A phenylalanine on a β-strand, with a leucine and an isoleucine close by, marks a hydrophobic patch in an otherwise largely polar site on the target, a ribbon-helix-helix CopG domain-containing protein. A 93-residue minibinder lays two helices across these strands and the adjoining loops. Every structure and binding effect described here is computed, not measured.

Target sequence: MSTDEYTTVRLPKELMEEVDKILKRGVMGYKSRAEFIKEAMREKLKTLPREVLEQLPLEHFNICDEGVRVLDRSLANEHSRGRIIDVYFRPENAWCEYCELTDCRHVKFALSLPEVRKIIREKGWEIRKKIKET

Starting binder sequence: SILEKLSRLMSALLVFLMEAAAIVRDSRDKRNKLFFLNRDFRRAAYAVARNPKNEEAREKVRAAADGFRGMRSDFGDSPLFDEFLRQTELFLQ

This is the structural model for those sequences.
């Protein structure tokens, strides 16, 4: 059935009236406001950078001198709200304990944080050169 | 099962750590201490889950939990901390 798990949102009347003008003309084959809006949302999501989409389930909640703690909600299951992932700062790179990589989404997320960049700069480390290359 | 105990423990740990991180946010030394206690606790807990008879790992869980207890004055009367400690005891049974 096509109506499972729907939600609602309020939109400005003037914006919806512009959509109605498009629907009335029959251009592009849209049959309803909902059809038009769903397609517009899909198109917007397609244009987002892959790094943004990959980072959406990531949060941080403890930045220290030697690393940052990341919560990855994409690794949640029936018994867990997500997985705690530690990213460690090193002189030459940053390293994800979970992925065992220096260039995974957790490392990229951690190195995007202003406070982490400040810590690395204060240490005089060259991790920023590798970030620019990715 | 040990996996069910681990899951409940990790859930309790997560909610406690979010509270604890907020409490110590303005203290560099305490943020560092909290970070490494959690790392040591999680690594040891996962090692116990992989091999429940690993006594070295079990002792490391206890040691990290004792480290958290040493920070109790920072957390105060925290039901989340008490629940985390309770789940730690259940996990080690």
């Amino acid at each position: 059935m096509s109506t499972d798990e729907y939600t609602t949102v309020r939109l400005p009347k003037e914006l919806m009236e512009e959509v109605d003008k498009i629907l009335k003309r029959g251009v592009m084959g849209y049959k309803s406001r909902a059809e038009f809006i769903k397609e517009a949302m899909r198109e917007k999501l397609k244009t987002l950078p892959r790094e943004v989409l990959e980072q959406l389930p990531l949060e941080h909640f403890n930045i220290c001198d030697e690393g940052v703690r990341v919560l990855d909600r994409s690794l949640a299951n029936e018994h867990s709200r997500g997985r705690i992932i530690d990213v460690y700062f090193r002189p030459e790179n940053a390293w994800c304990e979970y992925c065992e990589l220096t260039d995974c989404r957790h490392v990229k997320f951690a190195l995007s944080l202003p406070e982490v960049r400040k810590i690395i700069r204060e240490k005089g480390w060259e991790i920023r050169k590798k970030i620019k290359e990715t | 099962s040990i996996l069910e105990k681990l899951s409940r423990l990790m859930s309790a740990l997560l909610v406690f750590l979010m509270e604890a991180a907020a409490i110590v946010r303005d203290s560099r030394d305490k943020r560092n201490k909290l970070f490494f206690l959690n790392r040591d606790f999680r690594r040891a807990a996962y090692a116990v889950a992989r091999n429940p008879k690993n006594e070295e790992a079990r002792e490391k869980v206890r040691a990290a939990a004792d480290g958290f207890r040493g920070m109790r004055s920072d957390f105060g009367d925290s039901p989340l901390f008490d629940e985390f400690l309770r789940q730690t005891e259940l996990f080690l049974q």

Each mutant is compared with the reference, the best binder so far, which is initially the starting design.

Phe35→Gln replaces a ring in the binder's second helix that lies against target Asn62, Cys64, Gly67, Val68, Arg69, Asp86 and Tyr88. Computed against the reference, the swap is strongly negative for binding. No reliable bound arrangement emerges, probably because a flexible amide cannot cover the surface that the ring does.

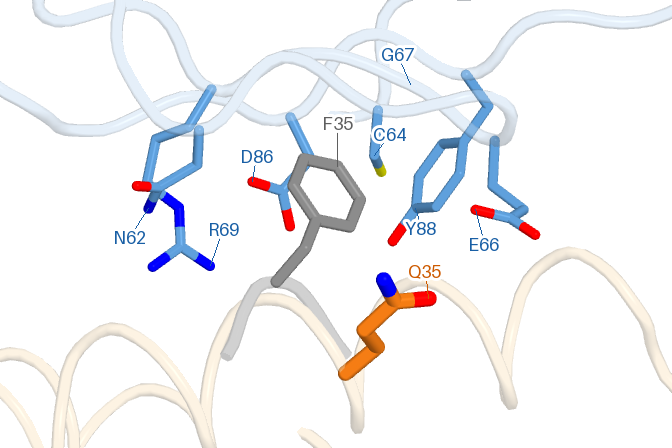
Phe35→Gln, with the old side chain gray, the new one orange, and target residues including Asn62, Arg69 and Tyr88 blue. Only one of the repeated predictions is pictured each time, with dashes for its possible hydrogen bonds; the text follows the consensus of the predictions, so the two can differ.

Val15→Met lengthens a first-helix residue that has no lasting target contact. The binder bearing it is predicted to stick about as well as the reference. Methionine finds no steady partner either, and binder Ser7 loses its hydrogen bond to the target's His79 backbone at little apparent cost.

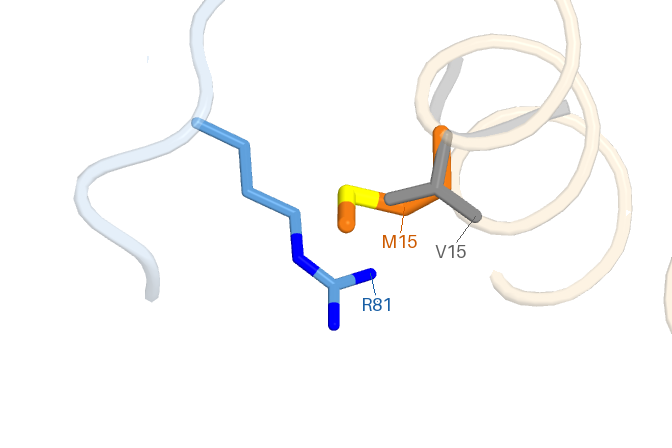
Val15→Met near target Arg81.

Phe35→Val puts a small branched side chain where the ring meets the target's strands. It yields a binder expected to grip far less firmly than the reference. The complex cannot be modelled with confidence, suggesting that hydrophobicity without the ring's size and shape is insufficient.

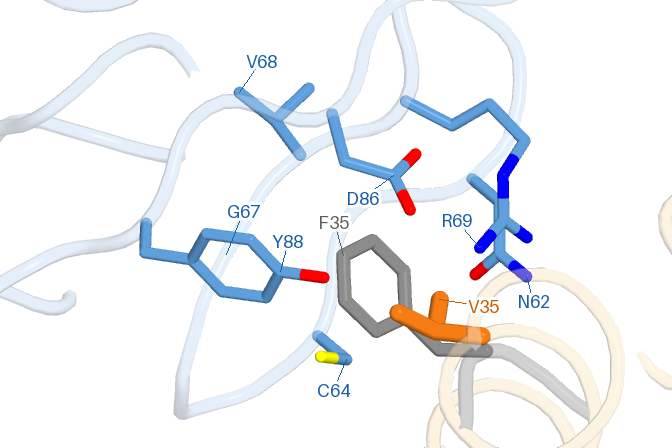
Phe35→Val, overlaid on the reference pose, with target Cys64, Gly67, Arg69 and Tyr88.

Asn32→Leu/Arg39→Ile changes two second-helix residues: the asparagine hydrogen-bonds to the backbone and side chain of target Asp65, and the arginine rests on target Tyr88. What the pair produces is much weaker predicted binding. No dependable pose remains; lost polar interactions may be responsible, but the swaps cannot be separated.

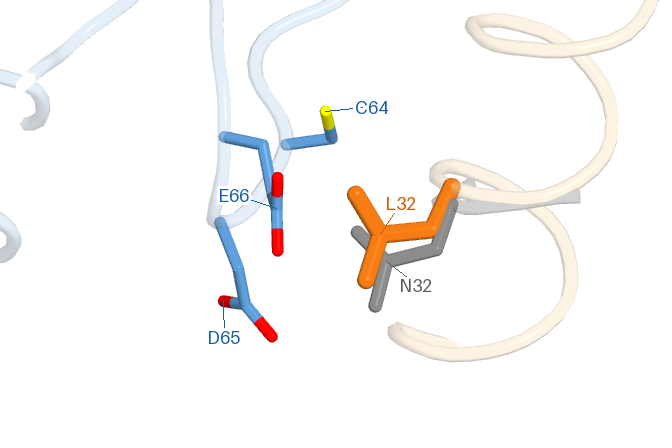
Asn32→Leu, overlaid on the reference pose, with target Cys64, Asp65 and Glu66.

Asn32→Ser shortens the same partner of target Asp65 while keeping it polar. Put simply, the modelled binder sticks much as before. Serine hydrogen-bonds to target Glu66 instead, while binder Leu34 gains packing against target Asn62 and binder Arg28 loses its packing against Asp65. These exchanges seem to balance, and the reference stays.

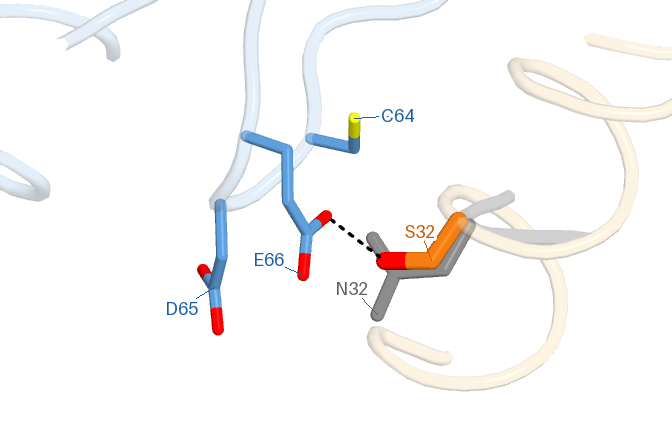
Asn32→Ser beside target Cys64, Asp65 and Glu66.

Ser7→Asp alters a first-helix residue that touches target His79 and hydrogen-bonds to its backbone. Incorporating it is predicted to boost affinity greatly. Aspartate bonds to both the backbone and side chain of target Ser80, and binder Leu6 and Met10 settle against His79. Binder Ser11 meets target Arg81, although binder Arg42 loses its salt bridge to target Glu97. The carboxylate, with two accepting oxygens, plausibly fastens the helix along this loop. This mutant becomes the reference.

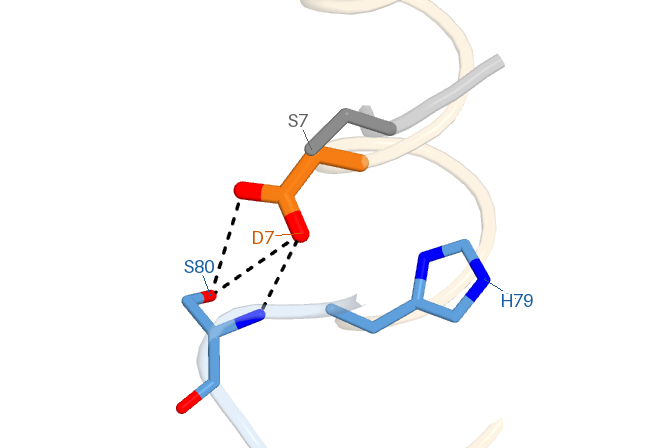
Ser7→Asp beside target His79 and Ser80.

Ser11→Gly removes a first-helix side chain that now hydrogen-bonds to target Ser80 and leans on Arg81. The computed effect on binding is essentially flat. Glycine only grazes Arg81, and a salt bridge from binder Arg31 to target Glu115 disappears. These contacts appear dispensable, and the reference is unchanged.

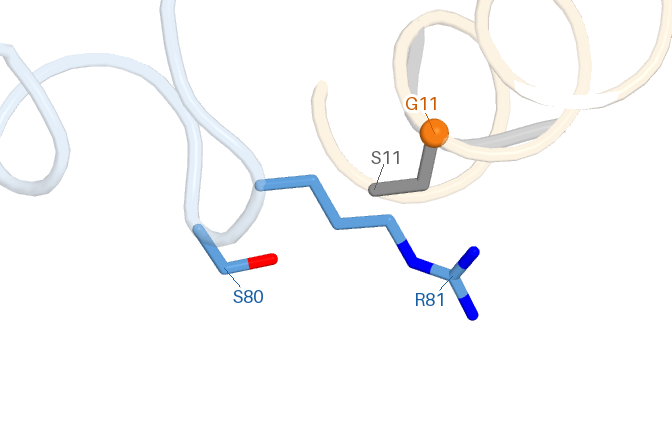
Ser11→Gly beside target Ser80 and Arg81.

Phe36→Arg/Arg43→Asp replaces a second-helix ring lying on target Glu66 and an arginine paired with target Glu97. The binder bearing both is expected to hold about as well as the reference. Arg36 and binder Arg39 form salt bridges to Glu66, whereas Asp43 has no steady partner, so the new ion pairs may simply offset the lost one.

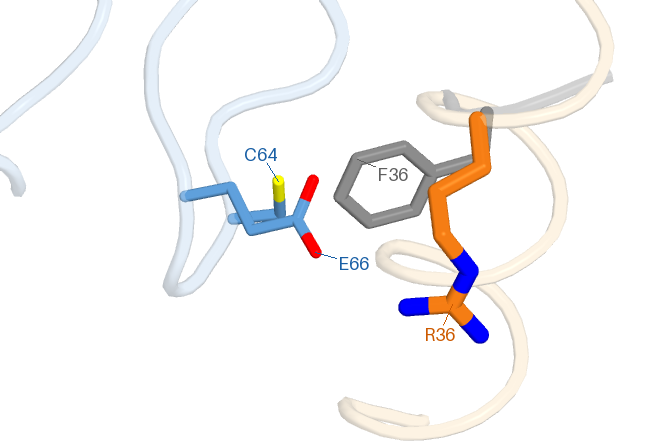
Phe36→Arg beside target Cys64 and Glu66.

Asp7→Asn/Phe35→Tyr neutralizes the partner of target Ser80 and adds a hydroxyl to the ring seated on the target's strands. The resulting binder is predicted to grip far less firmly. It has no trustworthy pose. The hydroxyl may crowd a snug site, or the amide may hold the loop poorly, but neither swap is tested alone.

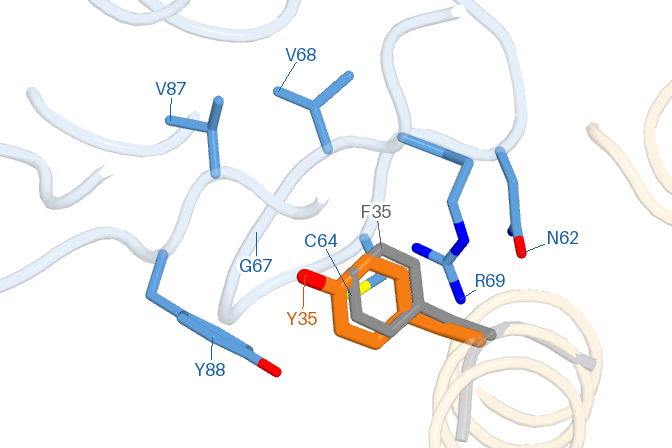
Phe35→Tyr among target Asn62, Cys64, Arg69 and Tyr88.

Val15→Asp introduces a charge where the reference's valine now touches target Arg81. What it produces in the calculation is nearly unaltered binding. Aspartate forms a salt bridge with Arg81, while binder Ser11 loses its packing there and binder Arg31 its bridge to target Glu115. The new ion pair may do little more than repay these losses and the cost of shedding water.

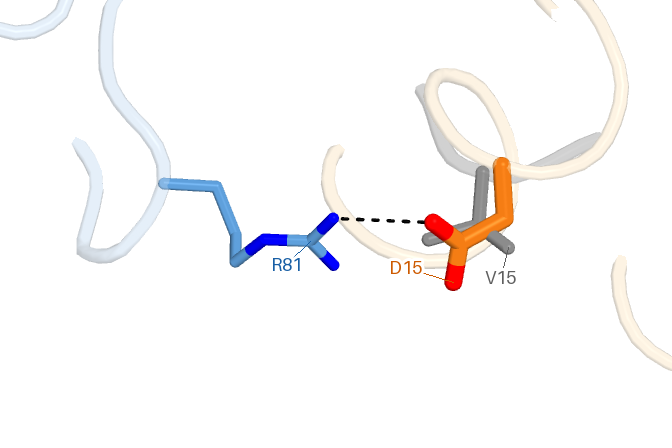
Val15→Asp beside target Arg81.

Leu6→Tyr/Arg39→Tyr exchanges a first-helix leucine resting on target His79 and an arginine that now only brushes target Arg69, Asp86 and Tyr88. In short, the modelled binder sticks much less tightly. Tyr39 lies against Tyr88, but Tyr6 finds no lasting contact, binder Met10 leaves His79, and binder Asp7 loses both bonds to target Ser80. A disturbed hold on the loop is a likely cause, though either swap could be behind it.

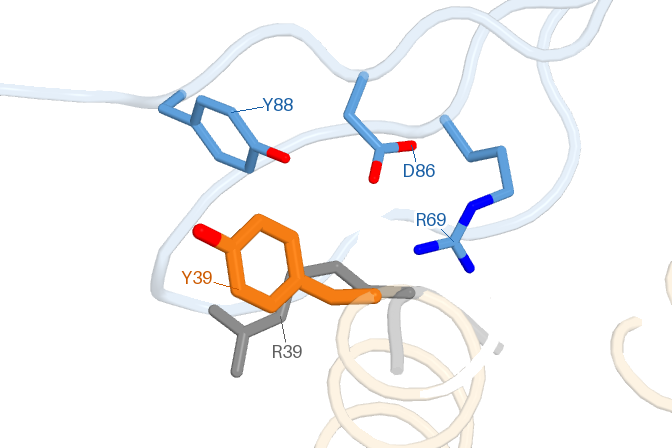
Arg39→Tyr near target Arg69, Asp86 and Tyr88.

Leu14→Arg/Leu34→His replaces a first-helix leucine nestled among target Phe61, Leu71, Arg81 and Ile84, and a second-helix leucine that skims target Asn62 and Arg69. Incorporating both is expected to reduce affinity sharply. No convincing complex results. Placing a charge in the hydrophobic patch is the likelier problem, although His34 may contribute.

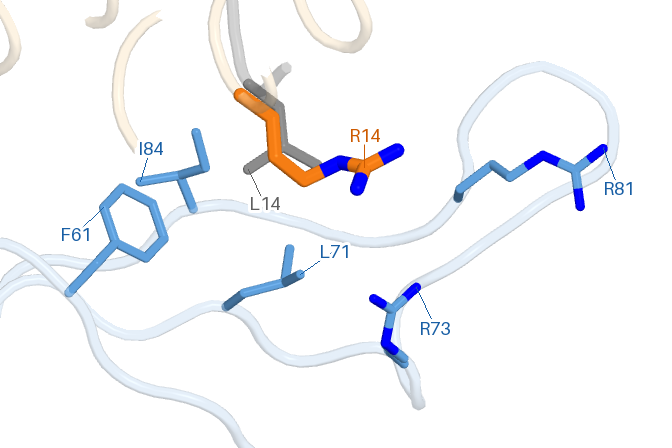
Leu14→Arg among target Phe61, Leu71, Arg81 and Ile84.

Met10→Leu/Phe35→Ile changes a first-helix contact with target His79 and the ring on the target's strands. Against the reference, the computed outcome is strongly negative for binding. The binder cannot be placed reliably. This echoes valine at position 35 and suggests that a branched chain substitutes poorly for the ring, though the share of Leu10 is unknown.

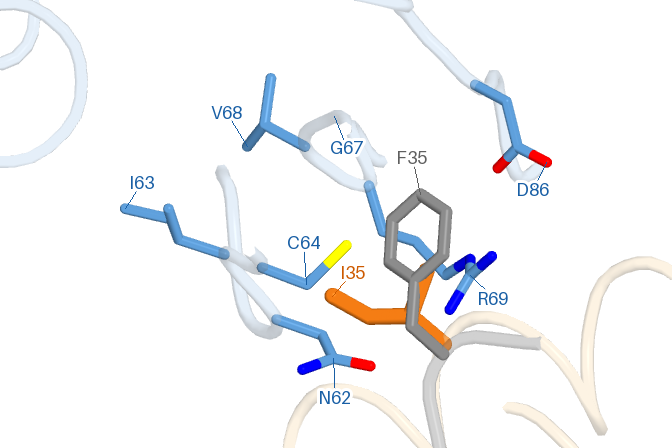
Phe35→Ile, overlaid on the reference pose, with target Asn62, Cys64, Gly67 and Arg69.

Ser11→Gly/Leu17→Gly strips two side chains from the first helix, one touching target Ser80 and Arg81, the other target Phe61. The binder bearing both is predicted to stick better than the reference, and takes its place. The glycines only graze Arg81 and Phe61. Binder Phe35 gains packing with target Asp86 and loses a backbone bond to target Asn62. Since Ser11→Gly alone is neutral, Leu17→Gly seems to matter, by itself or in combination, but the contacts do not explain the gain.

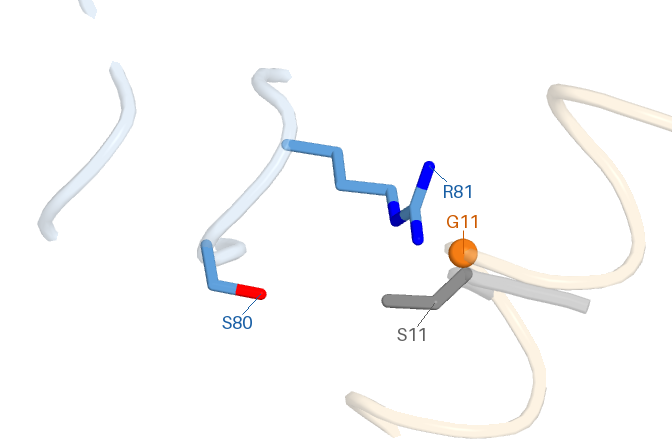
Ser11→Gly in the double mutant, with target Ser80 and Arg81.

Met10→Asn puts a short amide where methionine rests on target His79. It yields a binder computed to grip less firmly than the new reference. Asn10 merely brushes target Ser80, binder Leu6 leaves His79, and binder Asp7 trades its Ser80 bonds for contact with His79. Methionine's nonpolar reach probably helps keep the helix aligned with the loop.

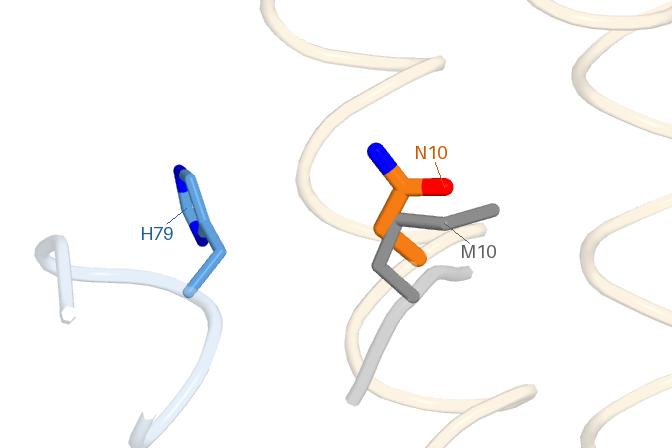
Met10→Asn beside target His79.

Val15→Lys adds a positive charge at a position that scarcely reaches target Arg81. What follows is practically unchanged predicted binding. Lysine lies against Arg81 despite their like charges; packing may offset repulsion, or water may screen it. The reference keeps valine.

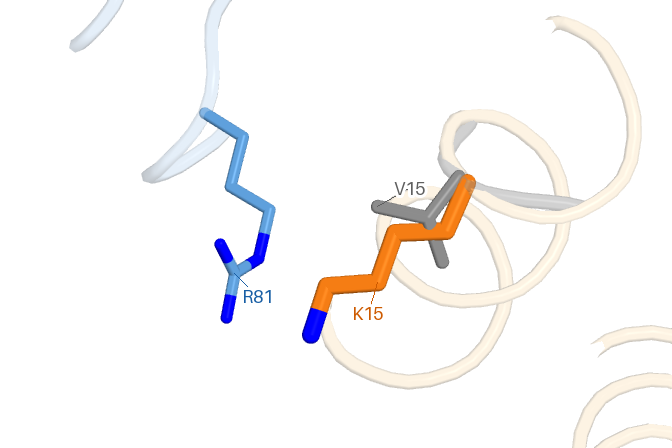
Val15→Lys beside target Arg81.

Arg39→Phe/Tyr46→Glu replaces an arginine in light contact with target Arg69, Asp86, Tyr88 and Glu97, and a second-helix tyrosine that both touches and hydrogen-bonds to target His79 and Arg83. Put simply, this binder is predicted to stick far less tightly. Phe39 meets Tyr88, but Glu46 hardly reaches Arg83, and binder Leu6 and Asp7 lose their respective holds on His79 and target Ser80. Losing the tyrosine may unsettle the loop contacts, although the Tyr39 mutant shows a similar shift, so either swap could be responsible.

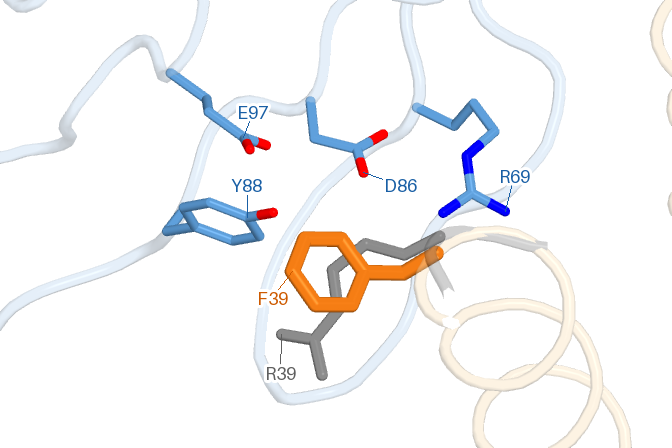
Arg39→Phe near target Arg69, Asp86, Tyr88 and Glu97.

The best design of the series carries Ser7→Asp/Ser11→Gly/Leu17→Gly. It is predicted to bind far better than the start, with a confidently modelled interface.

Final binder sequence: SILEKLDRLMGALLVFGMEAAAIVRDSRDKRNKLFFLNRDFRRAAYAVARNPKNEEAREKVRAAADGFRGMRSDFGDSPLFDEFLRQTELFLQ

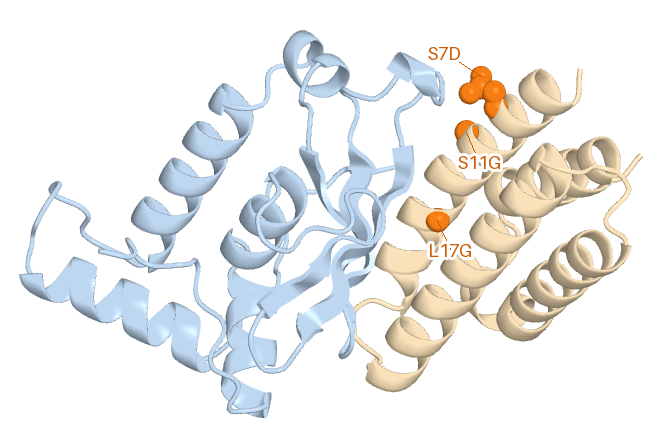
The final complex, with the target pale blue, the binder pale orange, and side chains that differ from the start as orange spheres.

The predictions favor a binder with phenylalanine at position 35, against the target's strands around Gly67 and Arg69, and with nonpolar Leu14, Met18 and Ala21 over the patch at target Phe61. At the target's His79–Ser80 loop, they favor a hydrogen-bonding aspartate at binder position 7, supported by Leu6, Met10 and Tyr46. A small polar residue suits position 32, and binder Arg28, Arg42 and Arg43 pair with target Asp65, Asp86 and Glu97, though the last pairing can be traded for salt bridges to Glu66.

Binder position 15 accepts nonpolar, acidic and basic side chains, and positions 11 and 17 do well together as glycines. The modelling argues against replacing Phe35 or loosening Asp7's hold on target Ser80. More tentatively, because the evidence comes from double swaps, it also disfavors a charge at position 14 and hydrophobic or aromatic replacements at positions 32 and 39.